# Fitting a minibinder to the valyl-tRNA synthetase modifier

Oily side chains favor burial, while amides and charged groups pay a price for leaving water unless they find new partners. This site on the valyl-tRNA synthetase modifier mixes both kinds across its helices and loops, so a binder has to cover one without stranding the other.

Here a 77-residue minibinder is varied one mutation at a time, and each mutant is compared with the working design, the best version so far. All structures and binding effects are computed, not measured.

Target sequence: MQKIALVLSLLLISGANASGDNMEESLKIAKSFCSTNAECIDILSLQLDGAYEDGVRASKSKSEWNVLINRKTKQLNNLCDKAPNTEICFDYRNRLLEQYMRGLTN

Starting binder: NVYSREEVAASLAVMRKISTAMKDGTKSEGIKDYADFVFELIDDAQQTLADGDDVDDDDFEVVVAAFGYLAISFANQ

Computed backbone of the complex, before any changes:
């Protein structure tokens, strides 16, 4: 409990560009994966919001969106290889990519 | 890079600590095996820093994503 709160504090120090609008969506998505586990919800909501913000930052680059999306997809290719529940893992990976694409198109 | 070397190092250390607690706190061999995958990613990133190089933002984000899925798995066991 306290250790997870400490992790969230450290992660927030480095990435404090939270958007209120996107954080509400990120919390909704996190709850769909974590059910009532508050620590899981906290971890995932920050990661989903982080993916959105990564997309926002990438939208300012000179690269075309299809190049950026393909690179992000390749980076996440092995995320689920050893997953105990691949169906849930694919869903999570897809939601991370969706948040990234939302950021790209902001 | 979005994150400083110090921020990446601190985040890797905390993710390792929490992943260790999750691995020790589960009876699921699948979750233990996935925790070991997360440890491999953390080890690689920590080694990059120890070598004097920066961890690429994209590589760090993969570690964070894998850590997130470990948390999902632990929460749903």

## p.Tyr34Gly

Binder Tyr34, on helix 2, lies against target Lys82, Ala83 and Pro84 and hydrogen-bonds to the backbone of Leu79. Replacing it with glycine is predicted to weaken binding greatly. The mutant has no reliable placement on the target, probably because the ring and hydroxyl are both gone, and glycine may also loosen the helix.

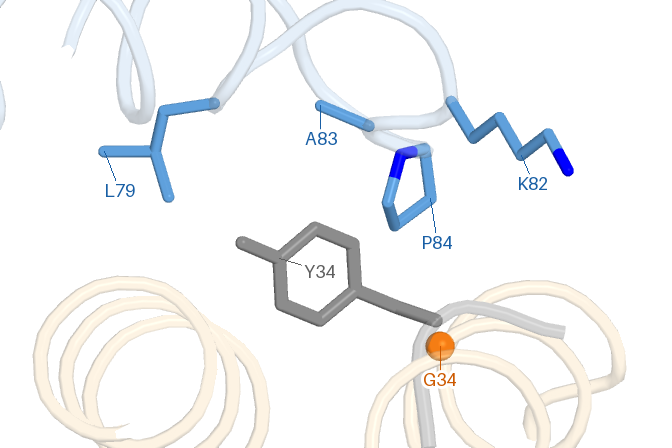
p.Tyr34Gly beside target Leu79, Lys82, Ala83 and Pro84, with old side chains in gray, new ones in orange and target residues in blue. Only one of the repeated predictions is pictured each time, with dashes for its possible hydrogen bonds; a bond that most other predictions lack is treated as absent in the text.

## p.Ala65Val

On helix 3, binder Ala65 touches target Leu79. With valine in its place, the modelled interface deteriorates. Val65 meets target Leu96 instead, suggesting that a branched side chain cannot settle where the methyl group sits.

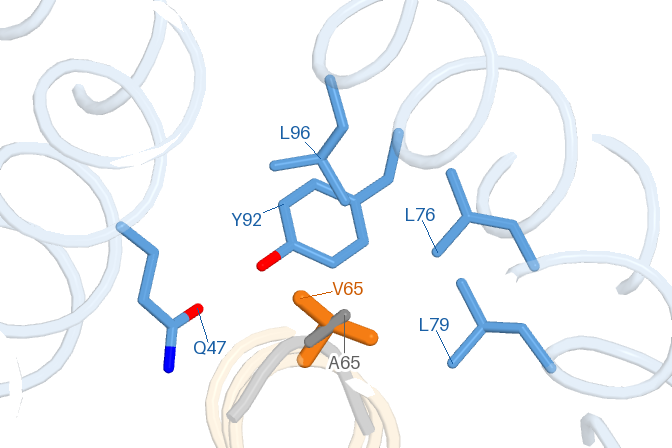
p.Ala65Val among target Gln47, Leu76, Leu79, Tyr92 and Leu96.

## p.Ala75Trp

Binder Ala75 rests against target Asn37 and Cys40, and this mutation swaps it for tryptophan. Predicted binding falls sharply. No dependable bound arrangement emerges, and the likely cause is too little room for an indole ring.

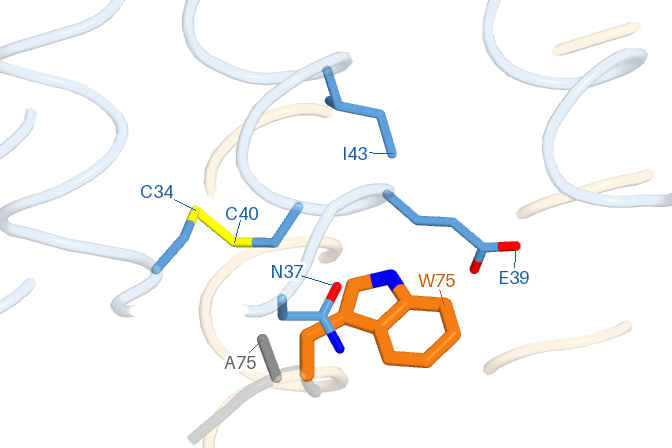
p.Ala75Trp near target Cys34, Asn37, Glu39, Cys40 and Ile43.

## p.Asp58Thr

Threonine replaces binder Asp58, which leans on target Gln75 and hydrogen-bonds to it. The mutation is predicted to weaken binding. Thr58 keeps both interactions, although binder Val14 loses touch with target Leu10. The local contacts do not explain the result, but the negative charge may be useful near target Arg71 and Lys72.

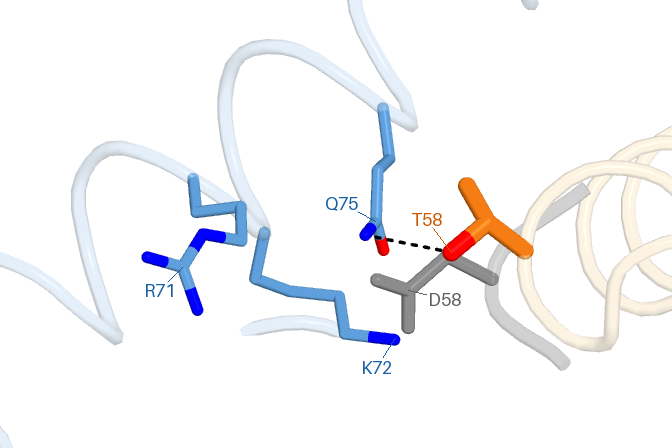
p.Asp58Thr with target Arg71, Lys72 and Gln75.

## p.Val64Ala

Binder Val64 presses against target Gln47 and hydrogen-bonds to it through the binder backbone. When it is trimmed to alanine, the modelled interface improves greatly, and this mutant becomes the working design.

Ala64 only grazes target Gln47 and Tyr92, and binder Val14 loses target Leu10, but the backbone of binder Ala65 gains a hydrogen bond to target Tyr92. Less bulk plausibly lets the helix sit closer.

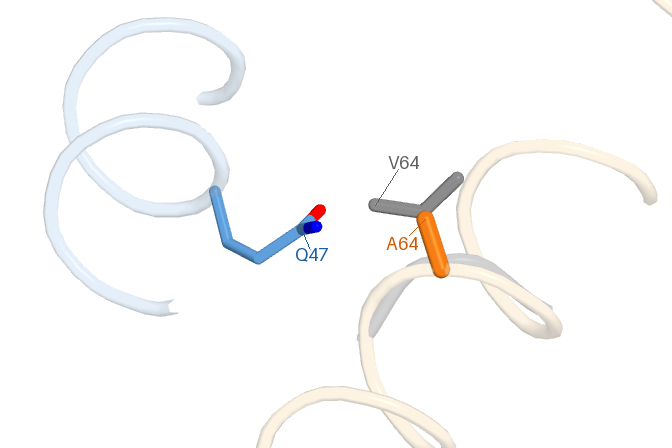
p.Val64Ala next to target Gln47.

## p.Tyr69Asn

Binder Tyr69 nestles among target Ala83, Pro84, Ile88, Cys89 and Tyr92, with a hydrogen bond to the backbone of Asn85. Asparagine here is predicted to weaken binding.

Asn69 retains only Cys89 and Tyr92. Binder Ile31 and Ser73 now reach target Pro84, and binder Asp58 forms a salt bridge with target Arg71, but these gains apparently cannot replace a well-enclosed ring.

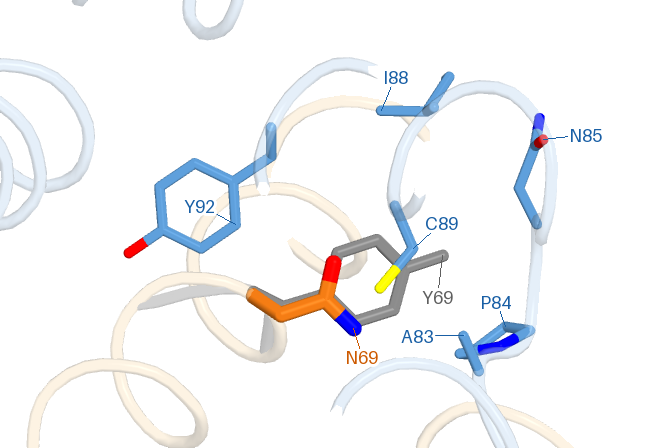
p.Tyr69Asn amid target Ala83, Pro84, Asn85, Ile88, Cys89 and Tyr92.

## p.Ile72Lys

Lysine takes the place of binder Ile72, which contacts target Phe33, Leu44 and Tyr92. The modelled interface deteriorates severely, leaving the binder's position uncertain. Burying a charge among these hydrophobic side chains would probably cost hydration with little in return.

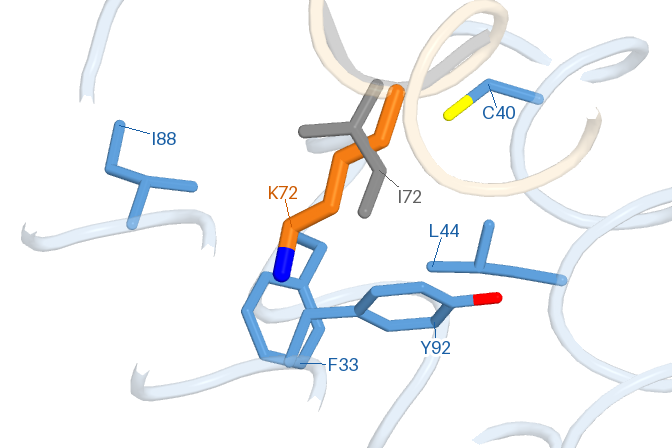
p.Ile72Lys, overlaid on the working design's pose, with target Phe33, Leu44 and Tyr92.

## p.Tyr69Arg

Binder Tyr69, whose ring lies between target Pro84, Cys89 and their neighbors, now becomes arginine. A large loss of binding is predicted. The complex cannot be modelled with confidence, so the reason is an inference: a long, charged side chain seems poorly suited to this largely nonpolar pocket.

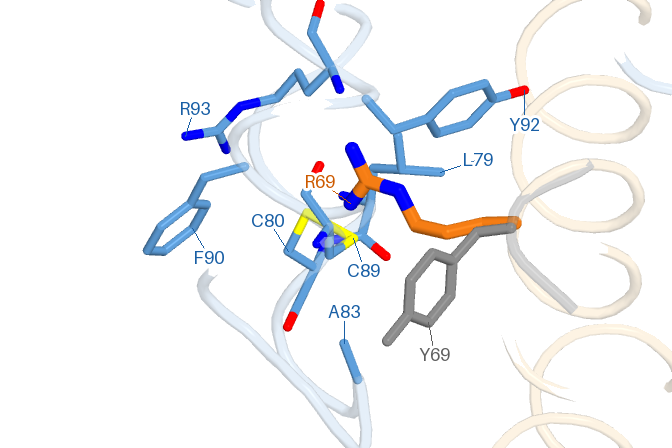
p.Tyr69Arg, overlaid on the working design's pose, with target Leu79, Ala83, Cys89, Tyr92 and Arg93.

## p.Ile72Tyr

This mutation puts an aromatic ring where binder Ile72 meets target Phe33, Leu44 and Tyr92. It is predicted to weaken binding substantially.

Tyr72 keeps Phe33 and Leu44 and trades Tyr92 for target Cys40 and Ile88. Elsewhere, binder Asn76 loses its hydrogen bond to the backbone of target Phe33, and binder Ala65 leaves target Leu79. The salt bridge to target Lys72 passes from binder Glu61 to Asp58, which also nears the like charge of target Asp54. Such scattered changes suggest that the larger ring displaces helix 3.

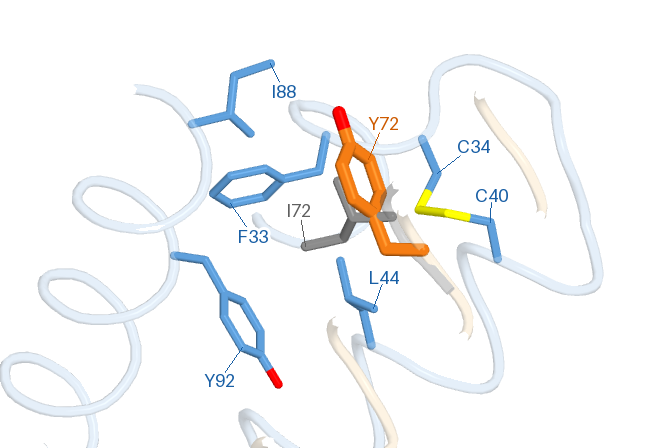
p.Ile72Tyr among target Phe33, Cys40, Leu44, Ile88 and Tyr92.

## p.Val62Phe

Binder Val62, on helix 3, touches target Gln75. Phenylalanine at this position is predicted to strengthen binding, and it joins Ala64 in the working design.

The ring reaches target Leu76, Asn78 and Leu79, probably burying hydrophobic surface that valine is too short to cover. Binder Asp58 also gains a salt bridge with target Arg71, while binder Ala65 gives up its contact with target Leu79.

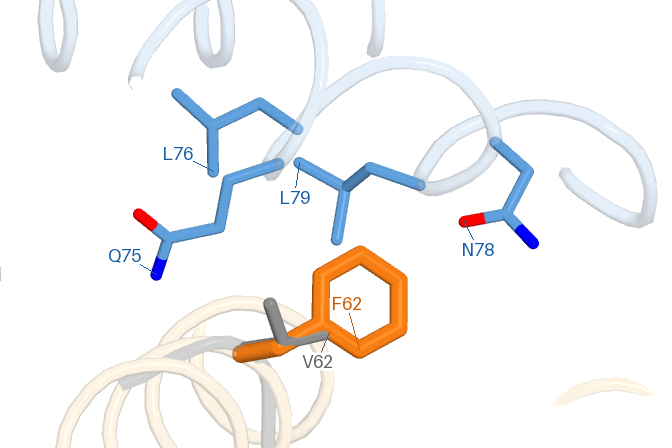
p.Val62Phe beside target Gln75, Leu76, Asn78 and Leu79.

## p.Glu40Asp

Binder Glu40, on helix 2, just brushes target Lys82. Shortening it to aspartate leaves predicted binding about the same, so the working design keeps glutamate. Asp40 has no consistent partner on the target, and there seems to be little here to lose.

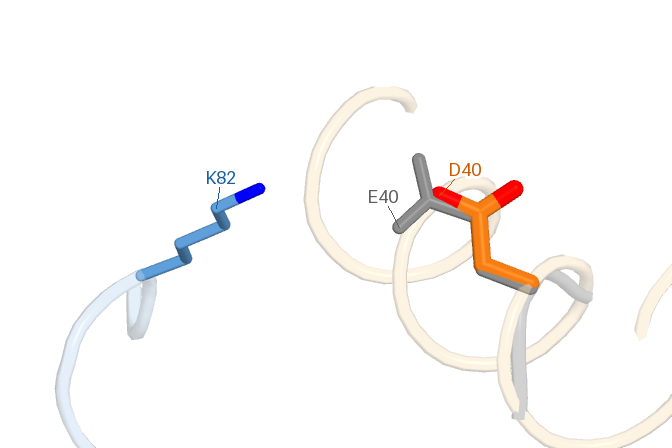
p.Glu40Asp near target Lys82.

## p.Ala64Gly

Binder Ala64 makes only glancing contact with target Gln47, and glycine removes its methyl group. The modelled interface improves, so the working design now carries Gly64 with Phe62.

Gly64 itself only skims target Gln47 and Tyr92, but the backbone of binder Ala65 gains a hydrogen bond to Gln47. Binder Asp58 loses its salt bridge with target Arg71. The trend from valine through alanine to glycine suggests that access to the backbone here outweighs glycine's usual cost in a helix.

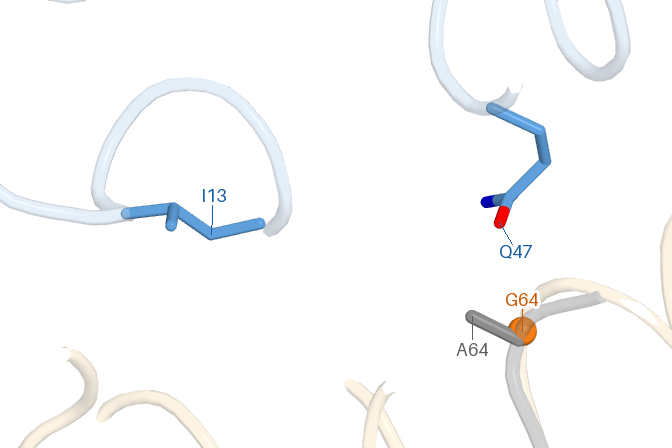
p.Ala64Gly with target Ile13 and Gln47.

## p.Glu40Asp alongside Gly64

In the updated working design, binder Glu40 still lies at the edge of target Lys82's reach and is again changed to aspartate. The modelled interface is essentially unchanged, and the mutation is set aside. Asp40 makes no lasting target contact, as befits a peripheral position.

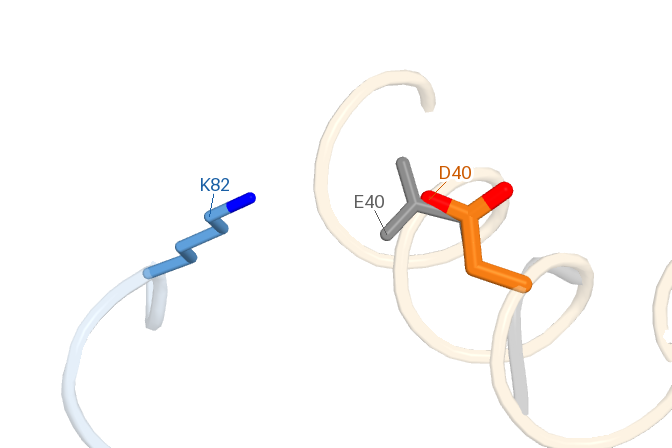
p.Glu40Asp in the Gly64 design, beside target Lys82.

## p.Glu7Arg

On helix 1, binder Glu7 lightly touches target Ser14, and arginine reverses its charge. Predicted binding holds roughly level, so Glu7 stays. Arg7 brushes target Leu12, Ser14, Gly15 and Ala16, contacts that are probably too slight to matter and offer no charged partner.

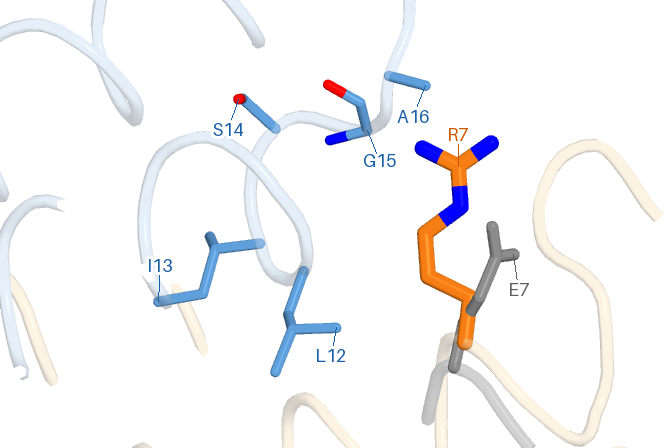
p.Glu7Arg along target Leu12 through Ala16.

## p.Lys17Asp

Binder Lys17 lies near target Lys3 in the starting design but has no persistent target contact in the working design. Switching it to aspartate makes no appreciable difference to predicted binding, and the lysine is retained. Asp17 finds no regular partner either, which may explain why the sign of the charge matters so little.

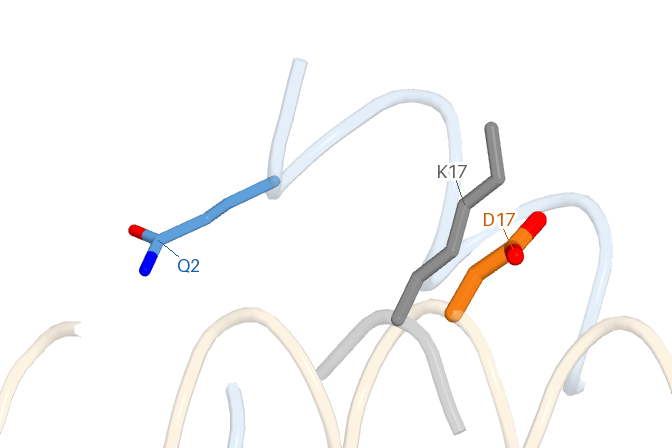
p.Lys17Asp with target Gln2.

## p.Ser11Tyr

Tyrosine replaces binder Ser11, a helix 1 residue in faint contact with target Leu10. The modelled interface fares about as well as before, and the mutation is not kept. Tyr11 does lie against Leu10 and hydrogen-bond to target Gln47, so contacts alone do not explain the lack of gain.

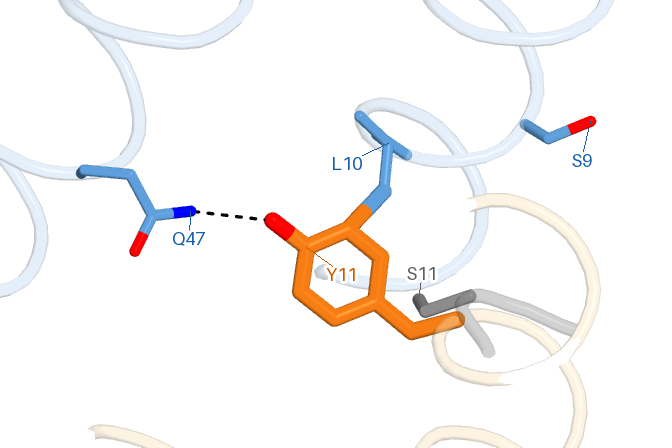
p.Ser11Tyr near target Ser9, Leu10 and Gln47.

## p.Ser11Thr

Binder Ser11, on the fringe of target Leu10, next becomes threonine. Binding is predicted to stay much the same, and serine remains. Thr11 hardly reaches Leu10 either, although binder Phe62 picks up target Gln75. The added methyl group presumably buries little surface.

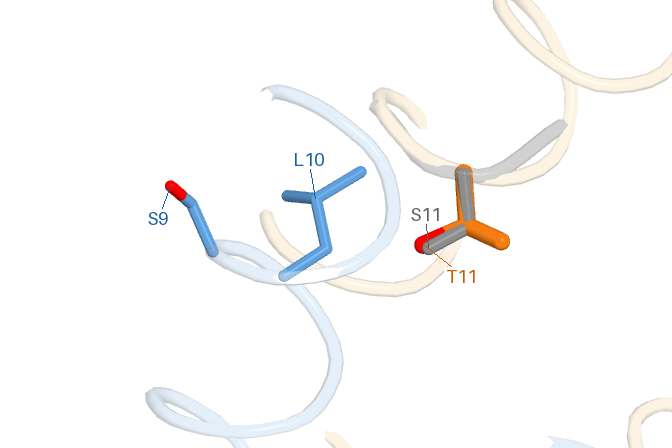
p.Ser11Thr beside target Ser9 and Leu10.

## p.Tyr34Glu

Glutamate replaces binder Tyr34, which covers target Lys82 through Pro84 and hydrogen-bonds to the Leu79 backbone. The modelled interface deteriorates drastically.

Glu34 only grazes Lys82 and Pro84. Binder Phe62 loses target Leu76, while binder Ala65 regains target Leu79. An acid near a lysine appears to be a poor substitute for the ring's packing, and a carboxylate cannot donate a hydrogen bond as the hydroxyl can.

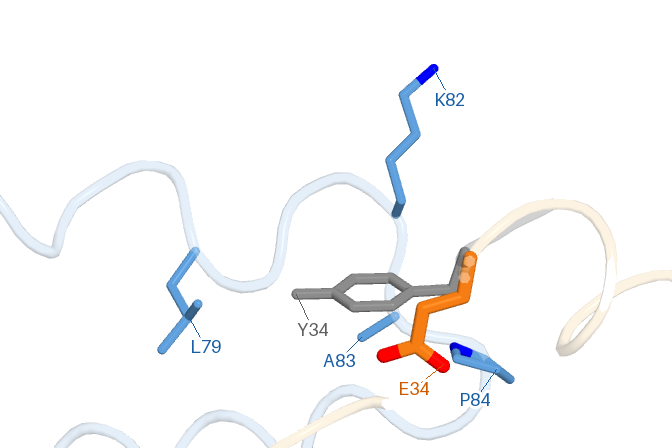
p.Tyr34Glu with target Leu79, Lys82, Ala83 and Pro84.

## p.Tyr34Val

Valine offers a small hydrophobic group where binder Tyr34 spans target Leu79, Lys82, Ala83 and Pro84. This mutation is predicted to weaken binding, so tyrosine stays.

Val34 holds on to Pro84 alone. Binder Tyr69 loses target Ile88, and binder Ala65 recovers target Leu79. The remaining nonpolar contact may be why the predicted penalty is milder than with glycine or glutamate.

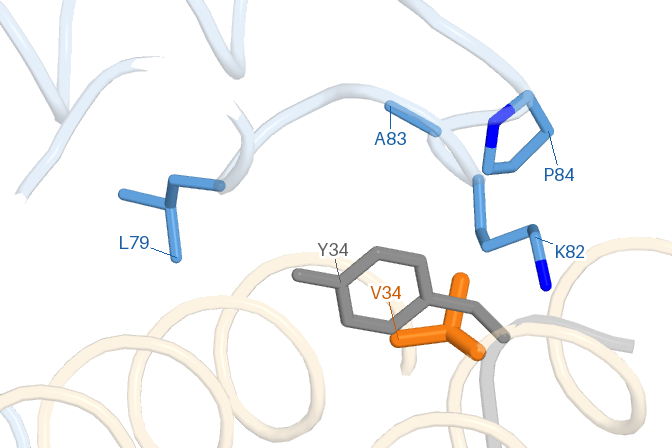
p.Tyr34Val beside target Leu79, Lys82, Ala83 and Pro84.

## p.Val62Phe and p.Val64Gly together

The best design in the series differs from the start by p.Val62Phe and p.Val64Gly, the latter reached by way of alanine. Its interface is modelled with confidence, and it is predicted to bind much more strongly than the starting binder.

Final binder: NVYSREEVAASLAVMRKISTAMKDGTKSEGIKDYADFVFELIDDAQQTLADGDDVDDDDFEFVGAAFGYLAISFANQ

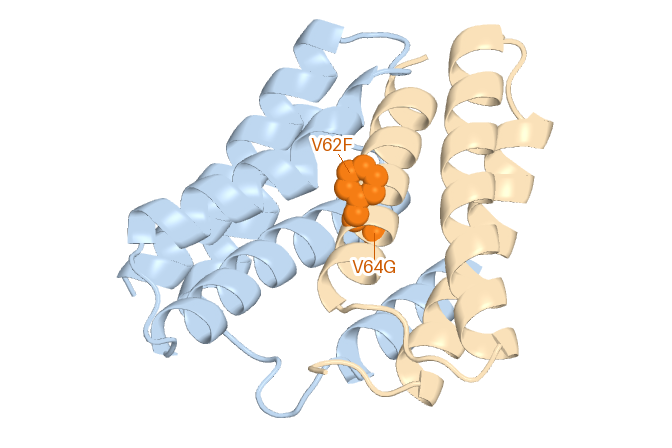
The whole final complex, with the target in pale blue, the binder in pale orange and the changed positions, 62 and 64, as orange spheres.

## What this target wants from a binder

The predictions favor an interface carried by binder helix 3, supported by Tyr34 from helix 2. Tyrosine is preferred at binder positions 34 and 69, where it combines broad packing around target Pro84 with a hydrogen bond to the target backbone. Binder position 72 suits a medium-sized aliphatic residue, isoleucine, while position 62 benefits from a phenylalanine that reaches target Leu76 and Leu79.

Around these anchors, the models favor small binder residues: glycine at 64 and alanine at 65 and 75. Clearing position 64 appears to let the neighboring backbone hydrogen-bond to target Gln47 and Tyr92.

The changes to avoid, on this computed evidence, are charges at binder positions 34, 69 and 72, smaller replacements for either tyrosine, and extra bulk at 64, 65, 72 or 75. Binder positions 7, 11, 17 and 40 tolerate the mutations tried but offer no clear predicted gain.